An asparagine on a helix of Wag31, a cell wall synthesis protein from Arthrobacter, sat at the centre of the binding site, with acidic side chains on one side and hydrophobic ones on the other. The binder was a nanobody. All structures and outcomes described here are computed predictions, plausible but not verified by measurement.

Target sequence: MRSSDISEVKFQPTRFREGYNVLEVDAFLDVAENALREWEAGRAGQLLSDDVIKQSFSATRFRDGYDQDQVDDFLNKVMFALRGYEKNTTKY

Starting nanobody, numbered sequentially along the chain: QVQLVESGGGLVQAEGSLRLSCLVSGDVSDVLAQGWYRQAPGKQREFVARILGSGSISYADSVRGRFTISKDNSKKTLYLQMGSLQPEDTAVYYCRLLAFGSYWGQGTQVTVSS

The predicted pose of the binder on its target:
């Protein structure tokens, strides 16, 4: 997965079931995209795979939200990509 | 290798209870999410319950108040306590694990007779 995949991702909206808050997901994805872009350019990104695991989003009901399974599936891919960069980086 | 094995399914009368278990085997690091899904005959698989690595829990509206998801990390087991079961809860129940990969169990049949 690459930083451009984050800018292109689309999630199904939720209307009559629980979803993730759109603004919170979008804000987190902006952070993740920037971190991946930095790693791709050979610089250390500011987001780690553990940060993805600890992230939570407010639930929405009967208003604009993102499909939770689609977001979780996508964040799993983001987590995997970040982990790959972390393993290849020497820590000091 | 990560494997998920569900157990605890069976035949139960309406208003009955069952507890499903999902044993996670293999080396698993950093779990993003664990959950239960179900598929009734002729229907698409649907979400039932989820617990995130953060500890946040979600339920499908159709099971809220009747089902409880929990986990025991020391036993590497995810649970689904199902109460007030109705015939429409009849399905194959699958556990799912998101941890650098997406893993599914083989499913356990739950049949609720009227």
């Amino acid at each position: 997965m690459r930083s451009s995949d984050i800018s292109e991702v689309k999630f199904q909206p939720t209307r009559f079931r629980e979803g993730y808050n759109v603004l919170e997901v979008d804000a987190f994805l902006d952070v993740a995209e920037n971190a991946l872009r930095e790693w791709e350019a050979g610089r250390a990104g500011q987001l780690l795979s553990d940060d993805v695991i600890k992230q939570s989003f407010s639930a929405t009901r009967f208003r604009d939200g993102y499909d939770q399974d689609q977001v979780d599936d996508f964040l799993n891919k983001v987590m995997f990509a970040l982990r790959g960069y972390e393993k290849n980086t020497t820590k000091y | 290798q990560v494997q998920l094995v569900e157990s605890g399914g069976g035949l139960v009368q309406a208003e009955g209870s069952l507890r499903l278990s999902c044993l996670v085997s293999g080396d698993v690091s950093d779990v993003l999410a664990q959950g239960w899904y179900r598929q009734a005959p002729g229907k698409q698989r649907e979400f039932v319950a989820r617990i995130l690595g953060s500890g946040s829990i979600s339920y499908a509206d159709s099971v809220r108040g009747r089902f409880t998801i929990s986990k025991d990390n020391s036993k590497k087991t995810l649970y689904l306590q199902m109460g007030s079961l109705q015939p429409e809860d009849t399905a194959v129940y699958y556990c799912r694990l998101l941890a650098f990969g997406s893993y599914w169990g083989q499913g356990t049949q739950v049949t609720v007779s009227s």

That asparagine, target N76, formed hydrogen bonds with the backbone of binder F100 and G101 in CDR3, while binder L32 and L98 packed against it. Binder R50 and R96 made salt bridges with the acidic patch of target D69, D72 and D73. Each step applied substitutions to the template, meaning the best design up to that point.

## Step 1: L98V and A99D

In CDR3, binder L98 packed against target D72 and N76, while binder A99 grazed target N76 and M79. Together, L98V and A99D appeared highly detrimental to predicted binding. The variant could not be placed reliably, so its contacts were unknown. Valine may have been too short, or aspartate unwelcome near an acidic helix.

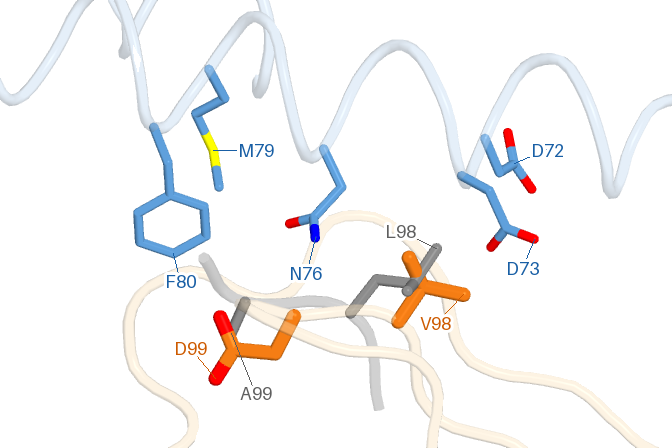
L98V and A99D near target D72, N76 and M79, with old side chains gray, new ones orange and target residues blue. Only one of the repeated predictions is pictured each time, with dashes for its possible hydrogen bonds; only those that persist from model to model count as bonds in the text.

## Step 2: L32K and L98I

Binder L32 in CDR1 lay against target V52, L75, N76 and M79, and binder L98 against target D72 and N76. With L32K and L98I, the nanobody was predicted to bind far more loosely. No dependable pose emerged. Burying a charged lysine in a largely hydrophobic patch was a plausible cost, although isoleucine may have contributed.

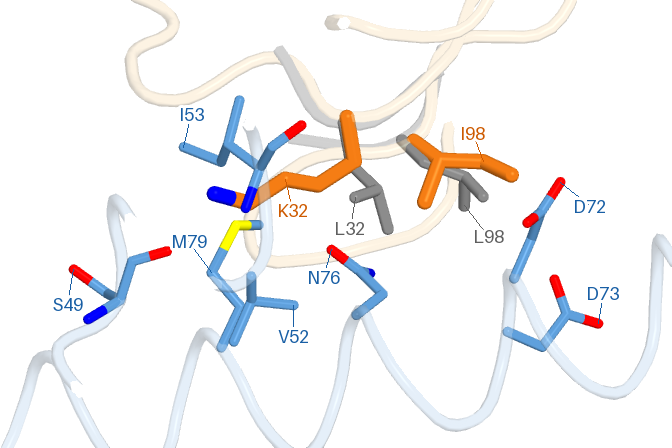
L32K and L98I, overlaid on the template pose, near target V52, N76 and M79.

## Step 3: D30N and L98P

D30N neutralized a CDR1 residue that touched target I53 near the like-charged target D50, and L98P replaced the leucine on target D72 and N76. Modelled binding was judged worse than the template's, and the arrangement was uncertain. Proline restricts the backbone and lacks an amide hydrogen, which may have outweighed any relief of repulsion.

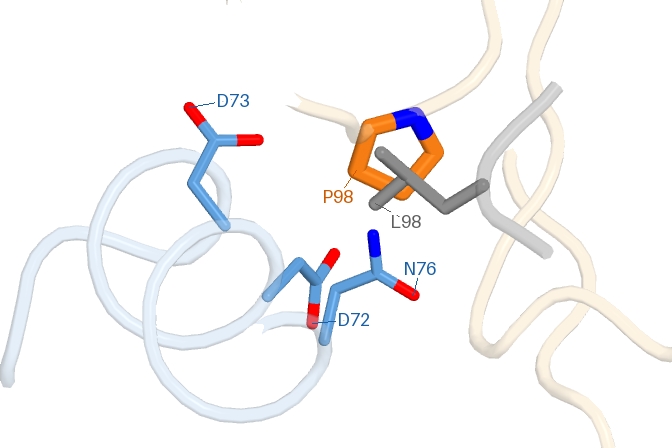
L98P beside target D72, D73 and N76.

## Step 4: G53Y and L98I

Binder G53 in CDR2 only brushed target I53, whereas binder L98 rested on the central helix. Under G53Y and L98I, predicted binding deteriorated. New contacts could not be assigned. Tyrosine may have lacked room, and isoleucine, which branches closer to the backbone than leucine, may have fitted less well.

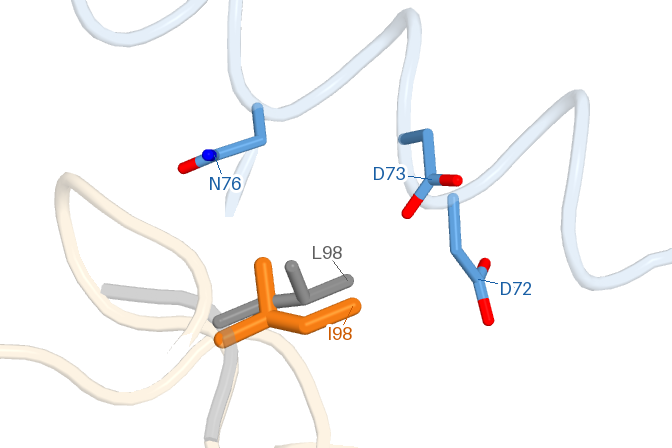
L98I beside target D72, D73 and N76.

## Step 5: L32F, L98N and F100W

Both binder leucines flanking target N76 were replaced, along with binder F100, which packed against target M79, F80 and R83. With L32F, L98N and F100W, engagement was expected to be impaired. The complex was poorly defined. Larger rings might have crowded the hydrophobic surface while the polar asparagine gave up leucine's packing.

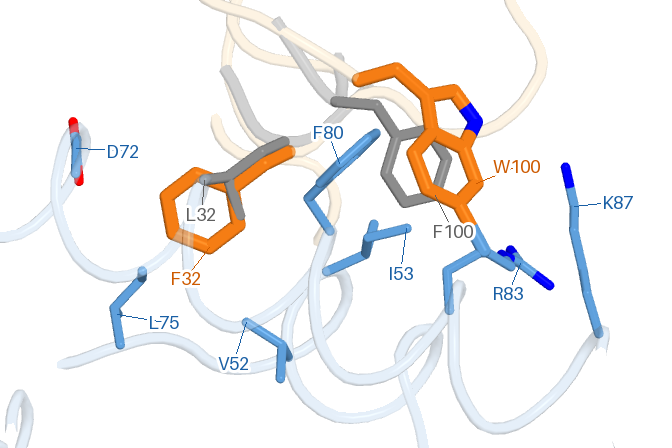
L32F and F100W among target V52, L75, F80 and R83.

## Step 6: G53W, F100M and G101Y

Binder G53 skimmed target I53, and binder F100 and G101 held target N76 through their backbone. The combination of G53W, F100M and G101Y appeared severely harmful to computed binding. No convincing placement was found. Glycine permits close approaches and unusual backbone angles, so replacing two with aromatic residues may have distorted the loops.

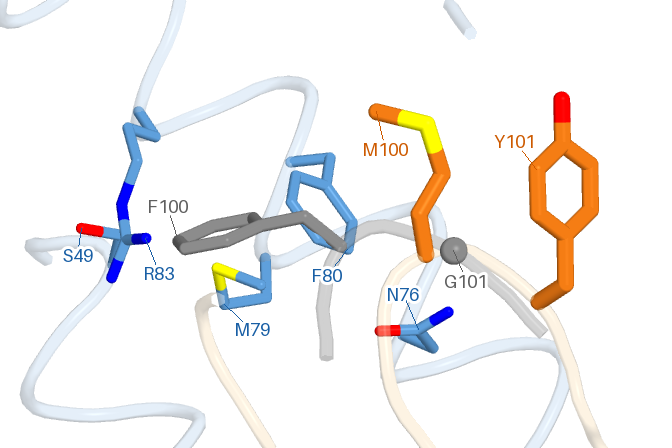
F100M and G101Y near target N76, M79, F80 and R83.

## Step 7: S56T, L98H and S102D

Binder S56 and S102 lightly touched target S56 and N76, respectively, while binder L98 packed on target D72 and N76. Once S56T, L98H and S102D were introduced, the nanobody was predicted to bind more loosely. Its position was unresolved, but exchanging a packed leucine for a polar ring was a reasonable suspect.

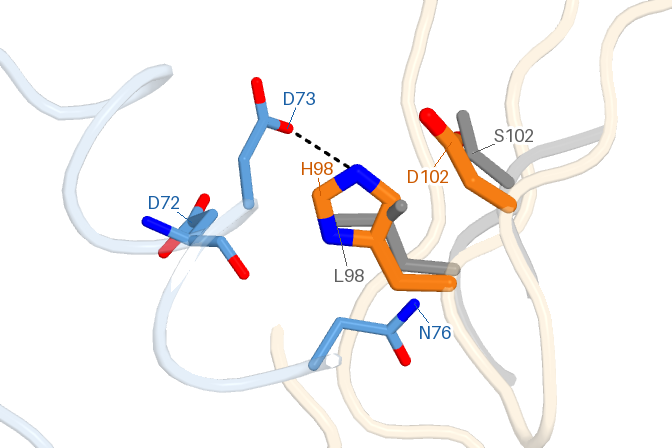
L98H and S102D near target D72, D73 and N76.

## Step 8: R50H, S54D and F100S

Binder R50 in CDR2 formed salt bridges with target D69 and D72 and a hydrogen bond with target Q68. Binder S54 leaned on target K54, and binder F100 covered target M79 and F80. The R50H, S54D and F100S variant was judged far worse in predicted binding. It lacked a trustworthy pose, perhaps because a long cation and an aromatic anchor were lost together.

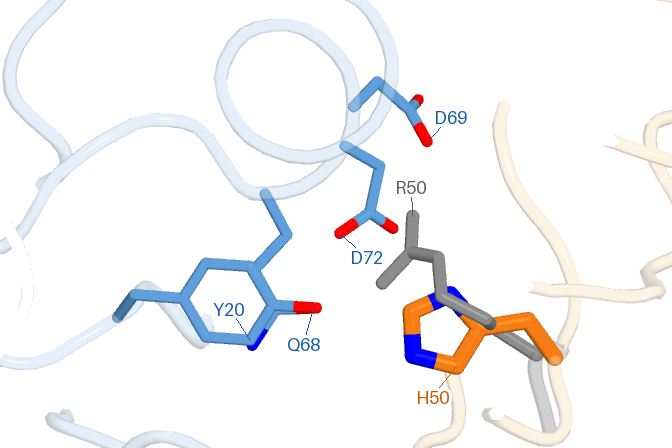
R50H, overlaid on the template pose, near target Q68, D69 and D72.

## Step 9: L52E and A99W

Binder L52 made glancing contact with target Y20 and D72, as binder A99 did with target N76 and M79. With L52E and A99W, modelled binding fell below the template's. The geometry remained unclear. Glutamate could have been repelled by target D72, and tryptophan could have been too bulky for alanine's place.

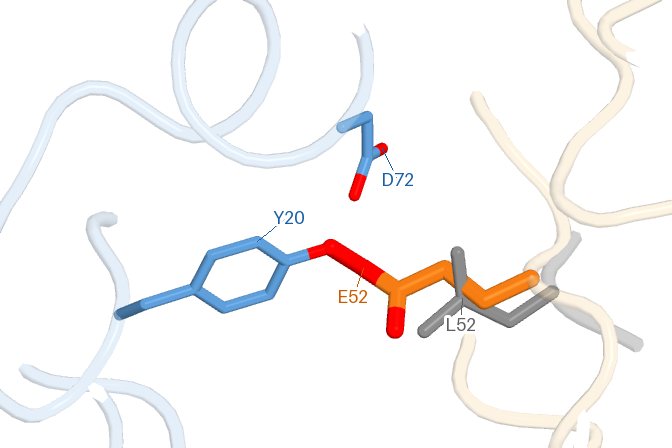
L52E beside target Y20 and D72.

## Step 10: S54T, S56E and R96K

Binder S54 and S56 met target K54 and S56, respectively, and binder R96 formed a salt bridge with target D73. S54T, S56E and R96K were expected to weaken engagement. No reliable contacts were available to explain this. Lysine kept the charge but possibly missed arginine's reach and its forked hydrogen-bonding group.

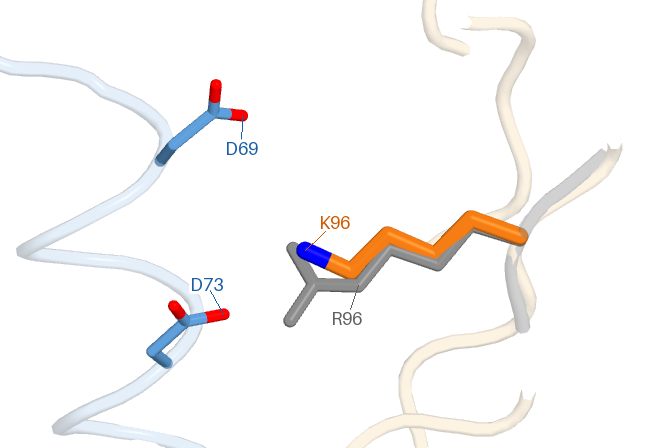
R96K, overlaid on the template pose, near target D69 and D73.

## Step 11: D30E and R50G

D30E lengthened the binder's acidic side chain near target D50 and I53, while R50G removed the arginine facing target Q68, D69 and D72. The pair appeared strongly detrimental to predicted binding. Although no pose was secure, glycine could not have made the salt bridges, and their loss was the likeliest cause.

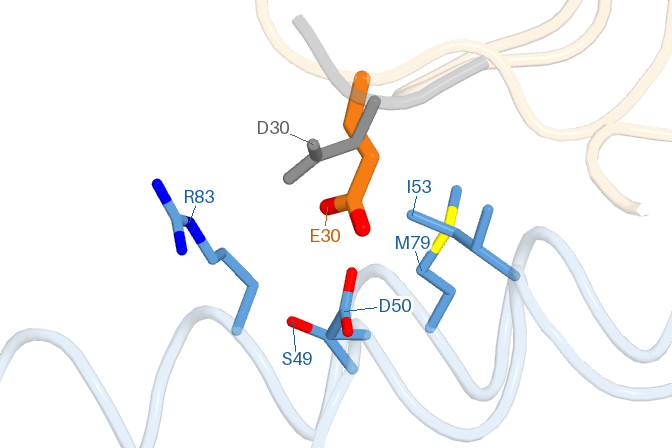
D30E, overlaid on the template pose, near target D50 and I53.

## Step 12: S29K, F100Y and S102D

Binder S29 had no lasting target contact, binder F100 lay on target M79, F80 and R83, and binder S102 grazed target N76. With S29K, F100Y and S102D, the nanobody was predicted to bind more tightly, and this variant became the template.

Binder Y100 kept the ring packing and the backbone bond to target N76, and added a hydrogen bond to target R83. Binder K29 found no steady partner, and binder D102 sat near the like charge of target D73. Tyrosine thus offered the simplest explanation, though its effect was not isolated.

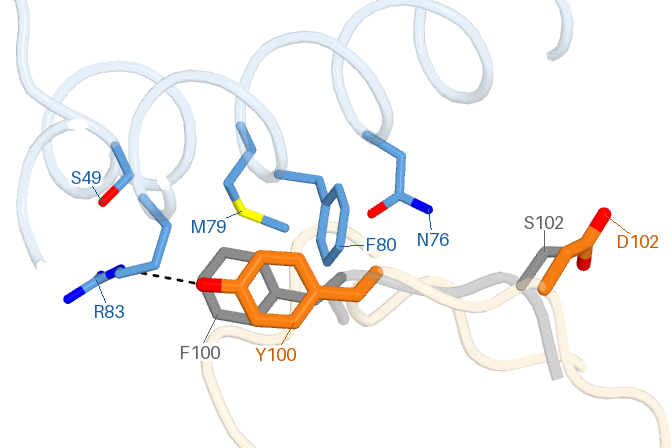
F100Y and S102D near target N76, M79, F80 and R83.

## Step 13: L32F, L98I and Y100G

Binder L32, L98 and Y100 surrounded target N76, together covering the helix from target D72 to R83. After L32F, L98I and Y100G, computed binding was judged far worse than the new template's. The variant had no well-defined position. Removing the tyrosine ring probably cost packing, and reshaping both leucines may have compounded the loss.

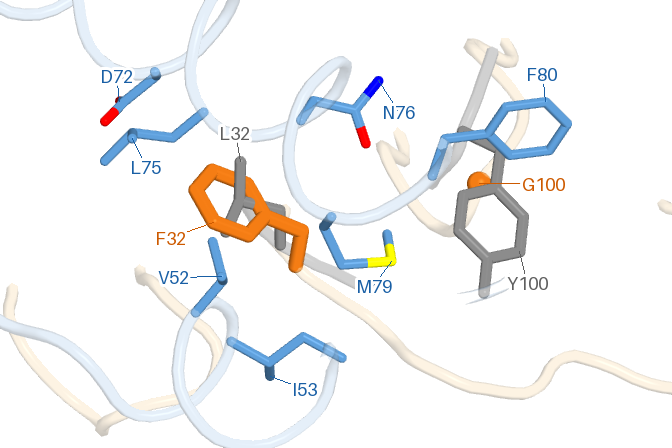
L32F and Y100G among target V52, L75, N76, M79 and F80.

## Step 14: R50N, L52G and L98R

Three binder residues converged on target D72: R50 by a salt bridge, L52 by a light touch and L98 by packing. Under R50N, L52G and L98R, predicted binding deteriorated sharply. Contacts could not be established, but a new arginine near the acidic patch apparently did not make up for the side chains removed.

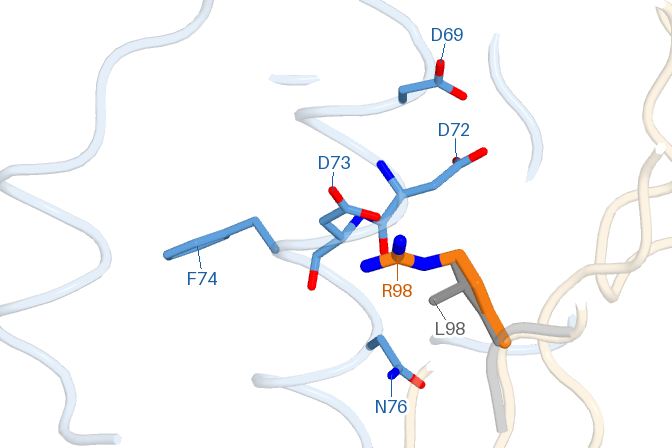
L98R, overlaid on the template pose, near target D69, D72, D73 and N76.

## Step 15: S56D and A99S

Binder S56 only just reached target S56, in a loop, and binder A99 brushed target N76. With S56D and A99S, engagement was expected to be greatly enhanced, and both substitutions joined the template.

Binder D56 formed a hydrogen bond with target S56, plausibly because a carboxylate reaches farther than a hydroxyl and is a good acceptor. Binder S99 still made only slight contact, but binder G101 regained the backbone bond to target N76 seen in the starting design. Serine may have steadied CDR3, although the two contributions could not be separated.

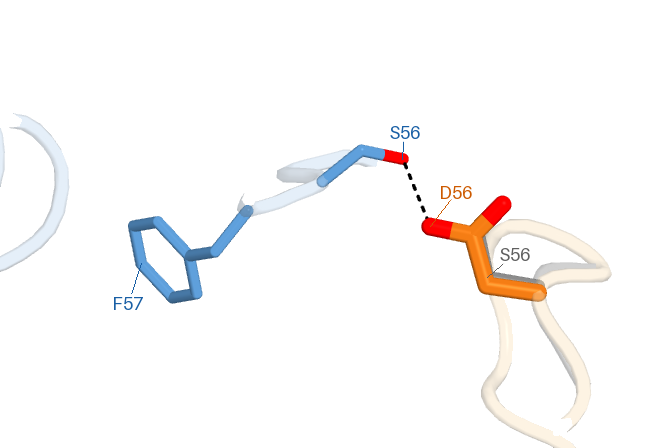
Binder S56D beside target S56 and F57.

## Step 16: G53A and Y100F

Binder G53 skimmed target I53. Binder Y100 packed on target M79, F80 and R83, though in this template it lacked the hydrogen bond to R83. G53A with Y100F appeared highly detrimental to modelled binding.

Both new residues kept their predecessors' contacts. However, binder S54 lost a backbone hydrogen bond with target I53 and its packing on target K54, and binder L32 lost target M79. The added methyl group may have displaced CDR2, but the missing hydroxyl could also have mattered.

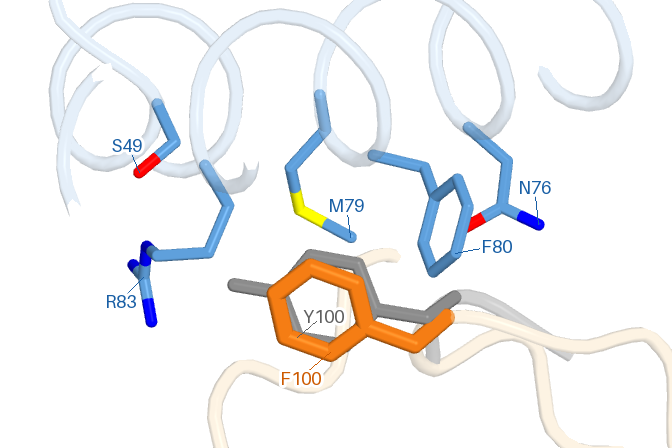
Y100F near target N76, M79, F80 and R83.

## Step 17: L32I and Y100F

Binder L32 nestled against target V52, L75, N76 and M79, sharing the last two with binder Y100. Once L32I and Y100F were made, the nanobody was predicted to bind far more loosely.

Binder I32 traded target V52 and L75 for target I53 and D72. Binder D30 gained contact with target M79, and binder G101 lost its bond to target N76, suggesting that the interface had shifted. Binder F100 kept tyrosine's contacts, but because this step and the previous one shared Y100F, isoleucine alone could not be blamed.

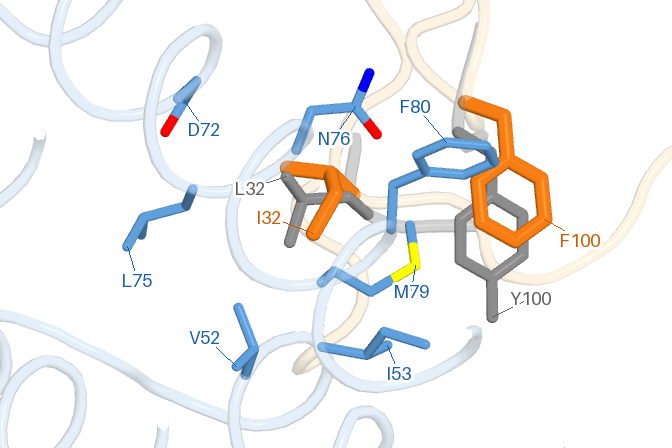
L32I and Y100F among target V52, I53, L75, N76 and M79.

## What the target asked of a binder

The best design was the template from step 15, carrying S29K, S56D, A99S, F100Y and S102D. Its predicted binding was far better than that of the starting design, and its interface was modelled with moderate confidence.

Final sequence: QVQLVESGGGLVQAEGSLRLSCLVSGDVKDVLAQGWYRQAPGKQREFVARILGSGDISYADSVRGRFTISKDNSKKTLYLQMGSLQPEDTAVYYCRLLSYGDYWGQGTQVTVSS

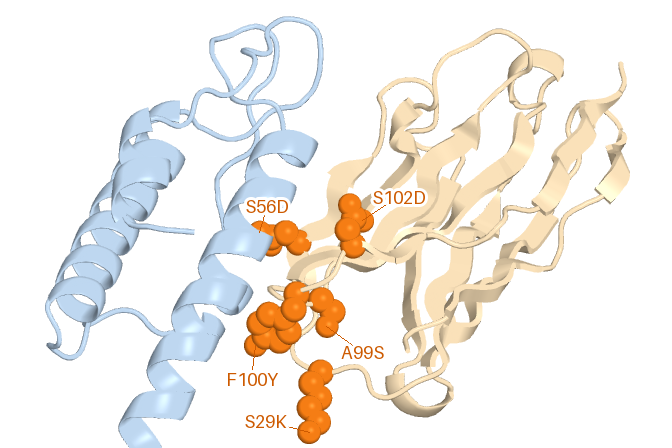
The final complex, with the target pale blue, the binder pale orange and the substituted side chains as orange spheres.

The predictions favored leucine at binder position 32 against target V52, L75 and M79, leucine at 98 against target D72 and N76, and a backbone at 100 and 101 placed to hydrogen-bond with target N76. Tyrosine was the preferred ring at binder position 100, over target M79, F80 and R83. The acidic patch suited arginines at binder positions 50 and 96, supported by framework Y37 on target D69. Framework D61 and R64 formed salt bridges with target R61 and E18, respectively, but the framework was never varied.

The predicted gains came with modest polar substitutions around this core, including aspartate at binder position 56 facing the target's loop. The predictions argued against replacing the core leucines, even with isoleucine, shortening the arginines, removing the ring at binder position 100, or enlarging binder G53 and G101. Because every step combined substitutions, each of these preferences remained an inference from the overall pattern.